# Minibinder interface with Jumonji domain containing 4

The target is Jumonji domain containing 4, from Amniota.

Target sequence: MEDTISINHNWVNGCNLANMWHFLQQELCAVQQEVSEWRDTMPDWHHHCQVIMKSCSGINFEEFYQFLKVIAERRLLLVKKIGPGELQCSEDFGLGLQHTIFDISRIAEVLASVVVNPDFQRVDTSRFLPQPEDLLQQLQEALATTEPL

Starting binder: DDDDDEEIYVIVLENKELGYKMIWVLRRYKDEDGNPVEEFKMEMFGSDPRAFRREVVRRYLRRHFGIN

Co-folded model of the target and the binder:
Amino acid sequence: MEDTISINHNWVNGCNLANMWHFLQQELCAVQQEVSEWRDTMPDWHHHCQVIMKSCSGINFEEFYQFLKVIAERRLLLVKKIGPGELQCSEDFGLGLQHTIFDISRIAEVLASVVVNPDFQRVDTSRFLPQPEDLLQQLQEALATTEPL
Amino acid sequence: DDDDDEEIYVIVLENKELGYKMIWVLRRYKDEDGNPVEEFKMEMFGSDPRAFRREVVRRYLRRHFGIN
């Protein structure tokens, strides 16, 4: 007999990348409140908050960026594969392209919020590939190239 | 090249010492009409999340800074 894990039923109405980002910001805020009395005296306080948040929520802001990157790059690859060219022979491909472009637009909005977030700006991103701003630019270029003018 | 492609992203946190587990699931697929659907859920097992966070903080501060 196989067991199925019961999962929270907010699937359709509230779950998206933006909600994940909002939740992580709330978790970081809660961690920061718990350790706020050491903000001015603890070396690397912001880094320690990221480590603590990861221990509480399972991921930190760097890992959220990597998660966005995986999804974003998969969508960018789909746009390349479908292309503006020769795959309009099927309505499924046309609908798929429009849904992929919409999805890229939503991912770009979340990533834009990430890159301007003051706590994310304190994360050492020097080894990220691509850089968050470069990935955002790639998404924006894909939107500009595939949108009819 | 699979028209029914489903993307599932899973993140698992487990702290066996404190008896806490959290699972993040993001599922992205297309419904029968071809509309994109994005589903996100988070399940937590074990301790109350606030109590868990306080204990994580307490242990971290003690371990790294000697703060009780």

All structures and binding outcomes here are predicted from models of the complex, not measured.

## The face of the binder's sheet

The first trial, F40W, is strongly disfavored by the calculation. On the binder's third strand, F40 packs against target M20. Tryptophan keeps that contact and reaches target F67, but the pose shifts, breaking the salt bridges from binder E7 to target R75 and from binder R28 to target D103. The larger ring probably cannot fit without displacing the sheet.

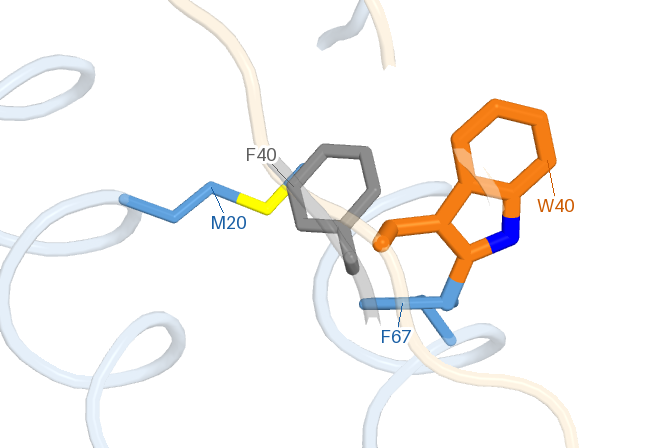
F40W beside target M20 and F67, with the old binder laid onto the new pose; in close-ups the old side chain is gray, the new one orange and the target blue. Only one of the repeated predictions is pictured each time, with dashes for its possible hydrogen bonds; the text follows the consensus of the predictions, so the two can differ.

L13N and K30I together are predicted to be helpful, and the result becomes the working design. On the first strand, leucine lies against the target from S55 to G58. Asparagine still packs on target S57 and G58, and adds hydrogen bonds to the backbone of S55 and C56. On the second strand, isoleucine grazes target H99, where lysine had no lasting contact. An amide pairing with exposed backbone is a plausible source of the gain, though neither swap is tested alone.

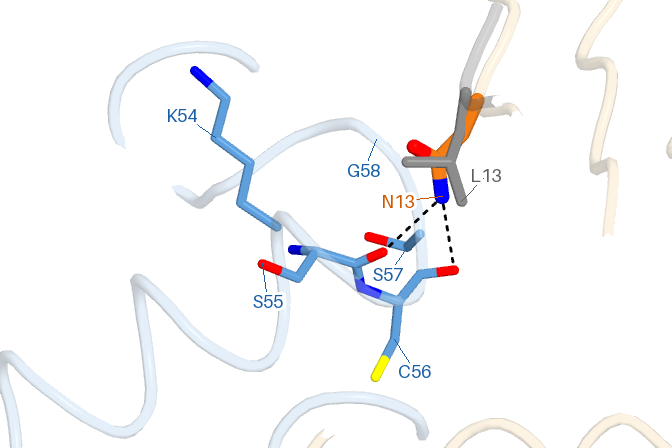
L13N with the target stretch from K54 to G58.

The next trial, L26R, ranks lower than the working design. The second-strand leucine packs on target L17 and F67, whereas arginine loses both and sits near the like charge of target R74. The pose shifts, and binder Y9 leaves target F67 and I71. A positive charge seems ill suited to a hydrophobic patch bordered by arginine.

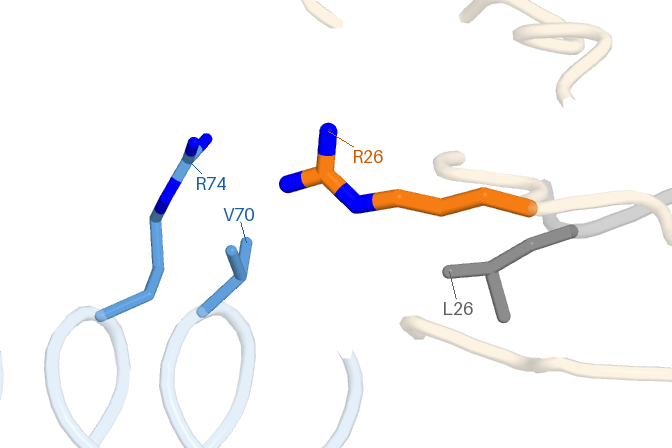
L26R near target V70 and R74, with the old binder laid onto the new pose.

## The helix and the surrounding strands

With V37T and L61F, the design is expected to be a weaker binder. Threonine gives up a faint third-strand contact with target N13. On the helix, phenylalanine keeps the leucine's packing on target V35 and W38 and extends to target M42, but binder I67 loses W38. The ring may crowd its neighbors, although the threonine could also be responsible.

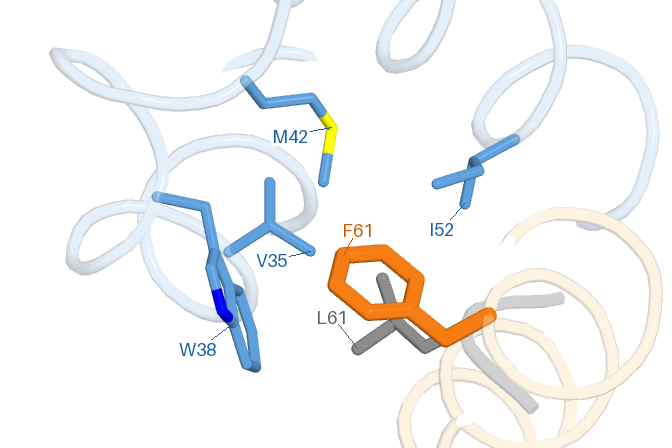
L61F among target V35, W38, M42 and I52.

The calculation disfavors the pair E39I and F52M. Position 39, on the third strand, trades packing on target W11 for target H9, while helix position 52 touches target C56 with either side chain. Losing W11 or losing the aromatic ring could matter, and this trial cannot separate them.

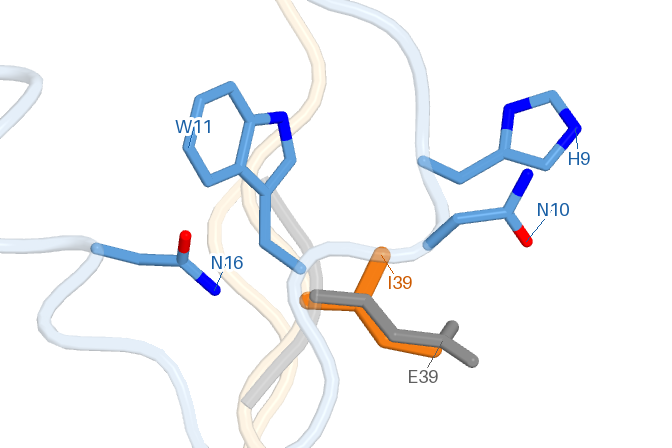
E39I with target H9, N10, W11 and N16.

M22K with R54Q is predicted to be harmless but no better, so neither is kept. On the second strand, lysine gives up the methionine's packing on target F23 and forms a salt bridge with target E27, while binder R53 loses its own bridge to E27. On the helix, glutamine hydrogen-bonds to target E34, which arginine only brushed. The new salt bridge appears simply to replace an old one.

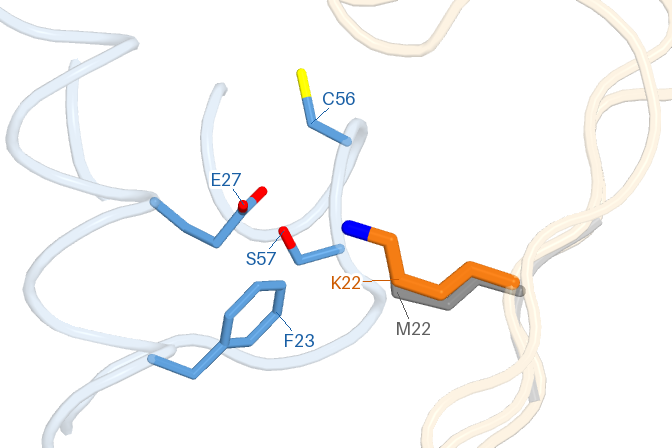
M22K with target F23, E27, C56 and S57.

Combining E7D and F52R lowers the design's rank. The first-strand glutamate forms salt bridges with target R74 and R75, but the shorter aspartate reaches only R75. Arginine at 52 replaces packing on target C56 with a hydrogen bond to its backbone, and binder N13 loses its bonds to target S55 and C56. Shorter reach and competition for that backbone are both possible costs.

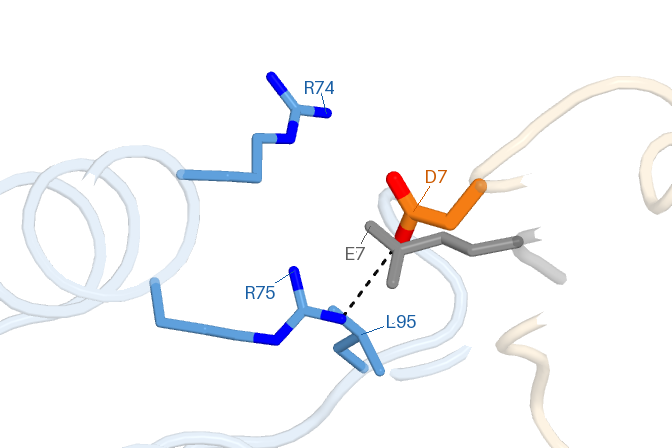
E7D with target R74, R75 and L95.

## The second and third strands

F40P is expected to make a much weaker binder. Phenylalanine packs on target N16 and M20 in the working design, and proline retains only N16. Proline also lacks the backbone NH used in strand pairing, so it may disturb the sheet as well as leaving M20 uncovered.

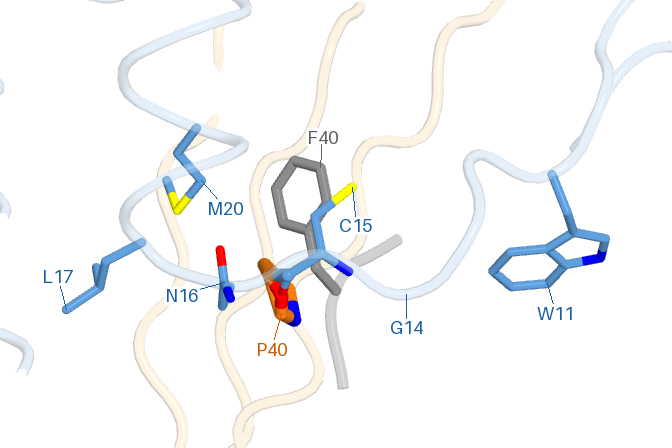
F40P with target W11, the stretch from G14 to L17, and M20.

The calculation favors W24M, which is carried into the working design. The second-strand tryptophan packs on target M20, F23 and L24 and hydrogen-bonds to the backbone of target S57. Methionine keeps only F23, which binder M44 now touches too. The contacts alone do not explain the gain, but a slimmer, flexible side chain may let the sheet settle more comfortably.

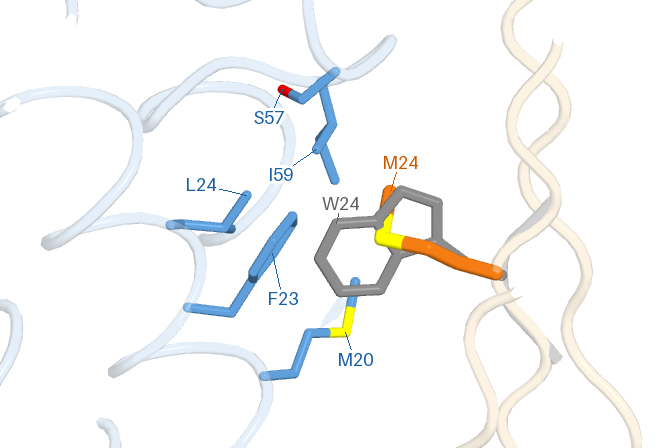
W24M with target M20, F23, L24, S57 and I59.

E38Q leaves the rank about where it was and is not adopted. This third-strand glutamate hydrogen-bonds through its backbone to target N16, and through its side chain to the backbone of target N16 and L17. Glutamine preserves most of this, losing the side-chain bond to N16. Hydrogen bonding seems to count for more here than charge.

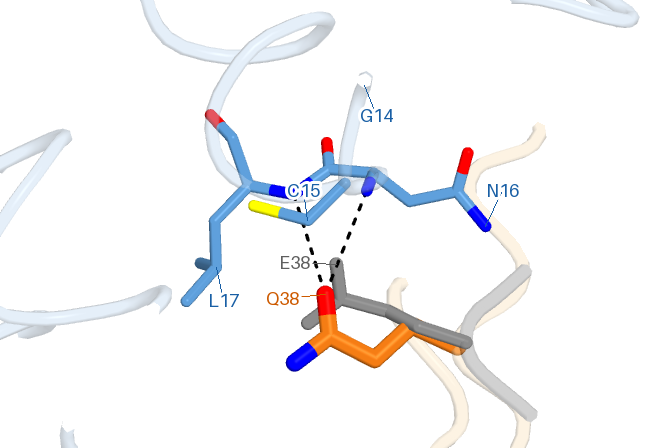
E38Q beside the target stretch from G14 to L17.

M44E is also predicted to be harmless, with no gain, and the working design keeps methionine. That third-strand side chain lies on target I5 and F23, whereas glutamate finds no stable partner. This packing is apparently peripheral and adds little.

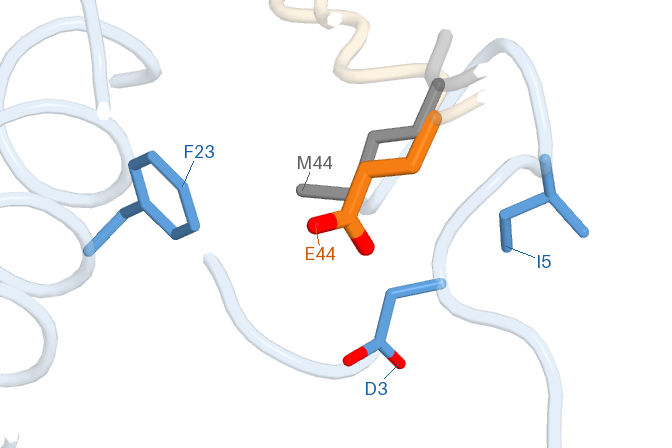
M44E with target D3, I5 and F23.

## The helix and the third strand

The trial of V57L with Y60F ranks far lower. Both sit on the helix, where leucine keeps the valine's contact with target E34 and adds target I52. Phenylalanine packs on target H48, V51 and I52 as tyrosine does, but has no hydroxyl to hydrogen-bond to H48. Farther away, binder E38 loses its bond to target L17. The missing hydroxyl, extra bulk at 57, or both may account for the drop.

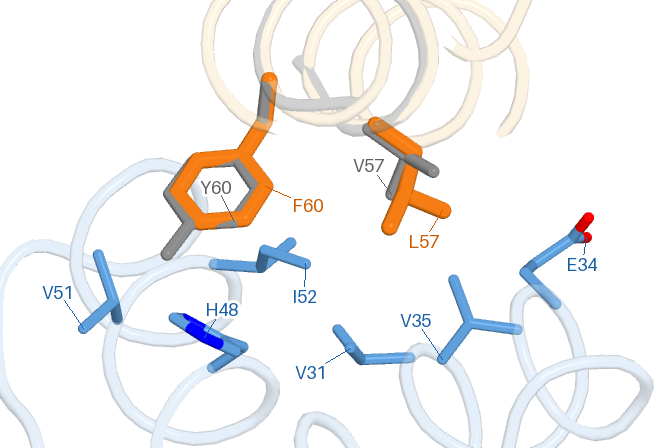
V57L and Y60F with target V31, E34, V35, H48, V51 and I52.

Together, F40H and E43K are predicted to be very harmful. On the third strand, histidine keeps target M20 but exchanges the phenylalanine's contacts with target I7 and N16 for C15. Position 43 moves from target T4 to W11. Lysine may share the blame, but the result fits the tryptophan and proline trials in suggesting that position 40 needs a nonpolar ring of phenylalanine's size.

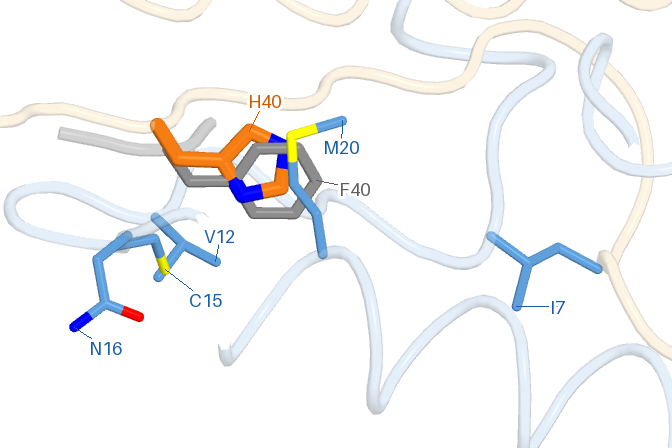
F40H with target I7, V12, C15, N16 and M20.

L61R is disfavored by the calculation. Arginine stays against target W38 but loses the helix leucine's packing on target V35. Taken with the earlier phenylalanine variant, this suggests that a medium-sized aliphatic side chain best suits this hydrophobic spot.

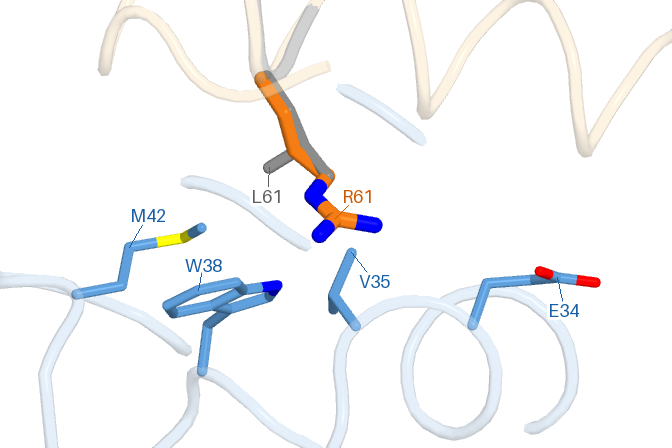
L61R with target E34, V35, W38 and M42.

R53Q with Y60K is expected to bind far more weakly. In the working design's helix, R53 forms a salt bridge with target E27 and lies along target A30, V31, E34 and C56, while Y60 holds target H48, V51 and I52. The variant cannot be placed reliably on the target, so its contacts are unknown. Removing both the charge and the ring may leave the helix poorly anchored.

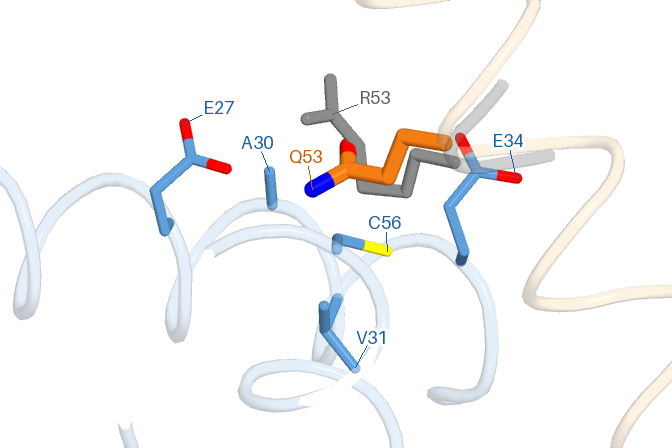
R53Q with target E27, A30, V31, E34 and C56.

The rank also falls steeply with R53N and F65L, again with no trustworthy model of the complex. Asparagine is uncharged and much shorter than the arginine that reaches target E27. Leucine removes the ring that packs on target M42 and H48 from the helix's end. The shared loss of R53 in this trial and the previous one points to its importance, without isolating it.

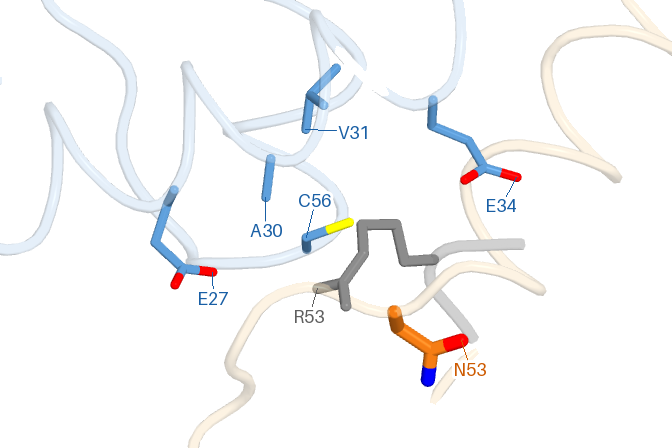
R53N with target E27, A30, V31, E34 and C56.

## The sheet near target F23 and C56

With the binder swap M42V, the design is expected to be a stronger binder, and valine joins the working design. The third-strand methionine touches target I7 and F23, and valine only F23. However, binder M24 now reaches target L24 and S57, and binder I11 reaches target G58. Valine is compact and suits strands, so it may allow its neighbors to sit closer.

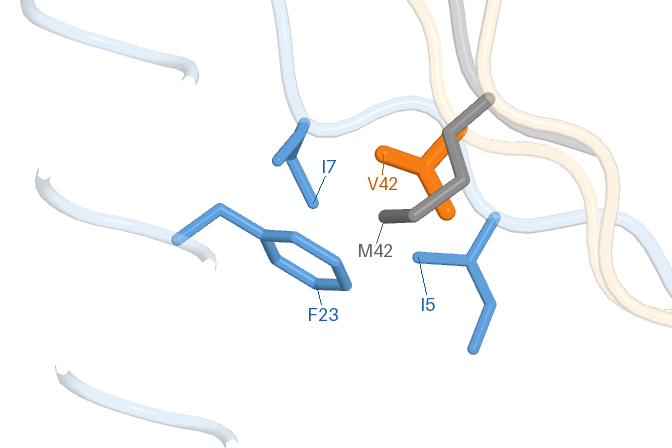
M42V with target I5, I7 and F23.

The calculation strongly disfavors Y20I. This second-strand tyrosine only skims target C56, and isoleucine has no persistent contact. Elsewhere, binder M44 leaves target F23 and binder R54 loses a salt bridge with target E34. These changes hardly explain so large a drop; the tyrosine may instead support the binder's own structure.

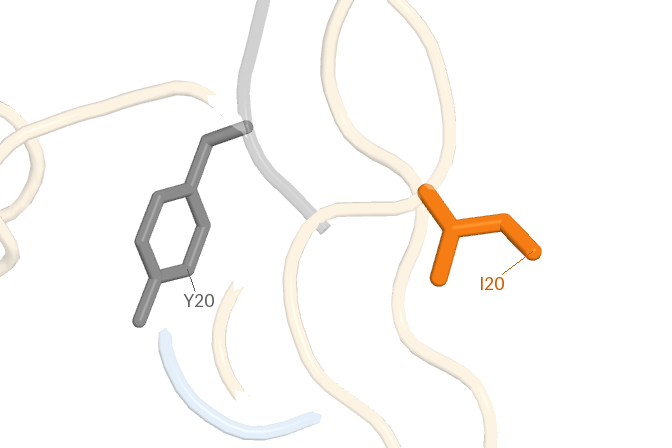
Y20I, with the old binder laid onto the new pose and no target residue near enough to be drawn.

## What the target wants

The best design carries L13N, K30I, W24M and M42V. It ranks far higher than the starting binder, and its interface is predicted with confidence.

Final binder: DDDDDEEIYVIVNENKELGYKMIMVLRRYIDEDGNPVEEFKVEMFGSDPRAFRREVVRRYLRRHFGIN

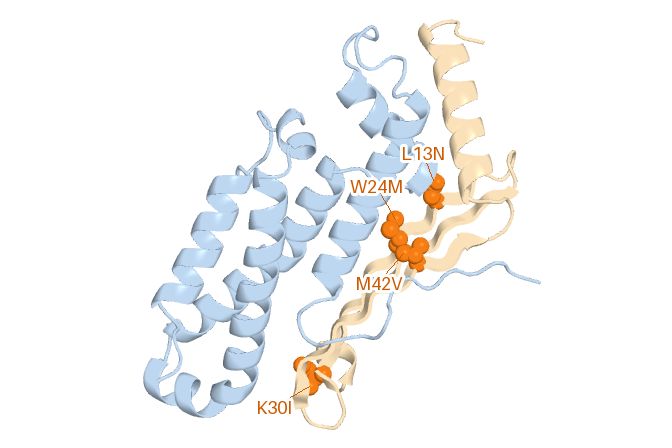
The whole final complex, with the target pale blue, the binder pale orange and side chains that differ from the start as orange spheres.

The predictions favor a closely fitted hydrophobic sheet face. That means binder F40 on target M20, binder L26 on target L17 and F67, and modest side chains, M24 and V42, against target F23. Around this patch they favor polar groups with defined partners: binder N13 at the backbone of target S55 and C56, and glutamate or glutamine at binder 38 beside target N16 and L17. Paired swaps also support a long acidic residue at binder 7, facing target R74 and R75.

On the helix, the predictions favor binder L61 against target V35 and W38. Evidence from paired swaps suggests keeping binder R53 along the target helix bearing E27, binder Y60 with its hydroxyl at target H48, and the rings of binder F52 and F65. Binder Y20 is worth preserving despite its slight contact, while binder 44 tolerates change.

The calculations argue against arginine at binder 26 or 61, and against a larger ring or proline at binder 40. Extra contacts are a poor guide by themselves, since F40W reaches farther across the target and ranks far lower, while W24M and M42V touch less of it and rank higher.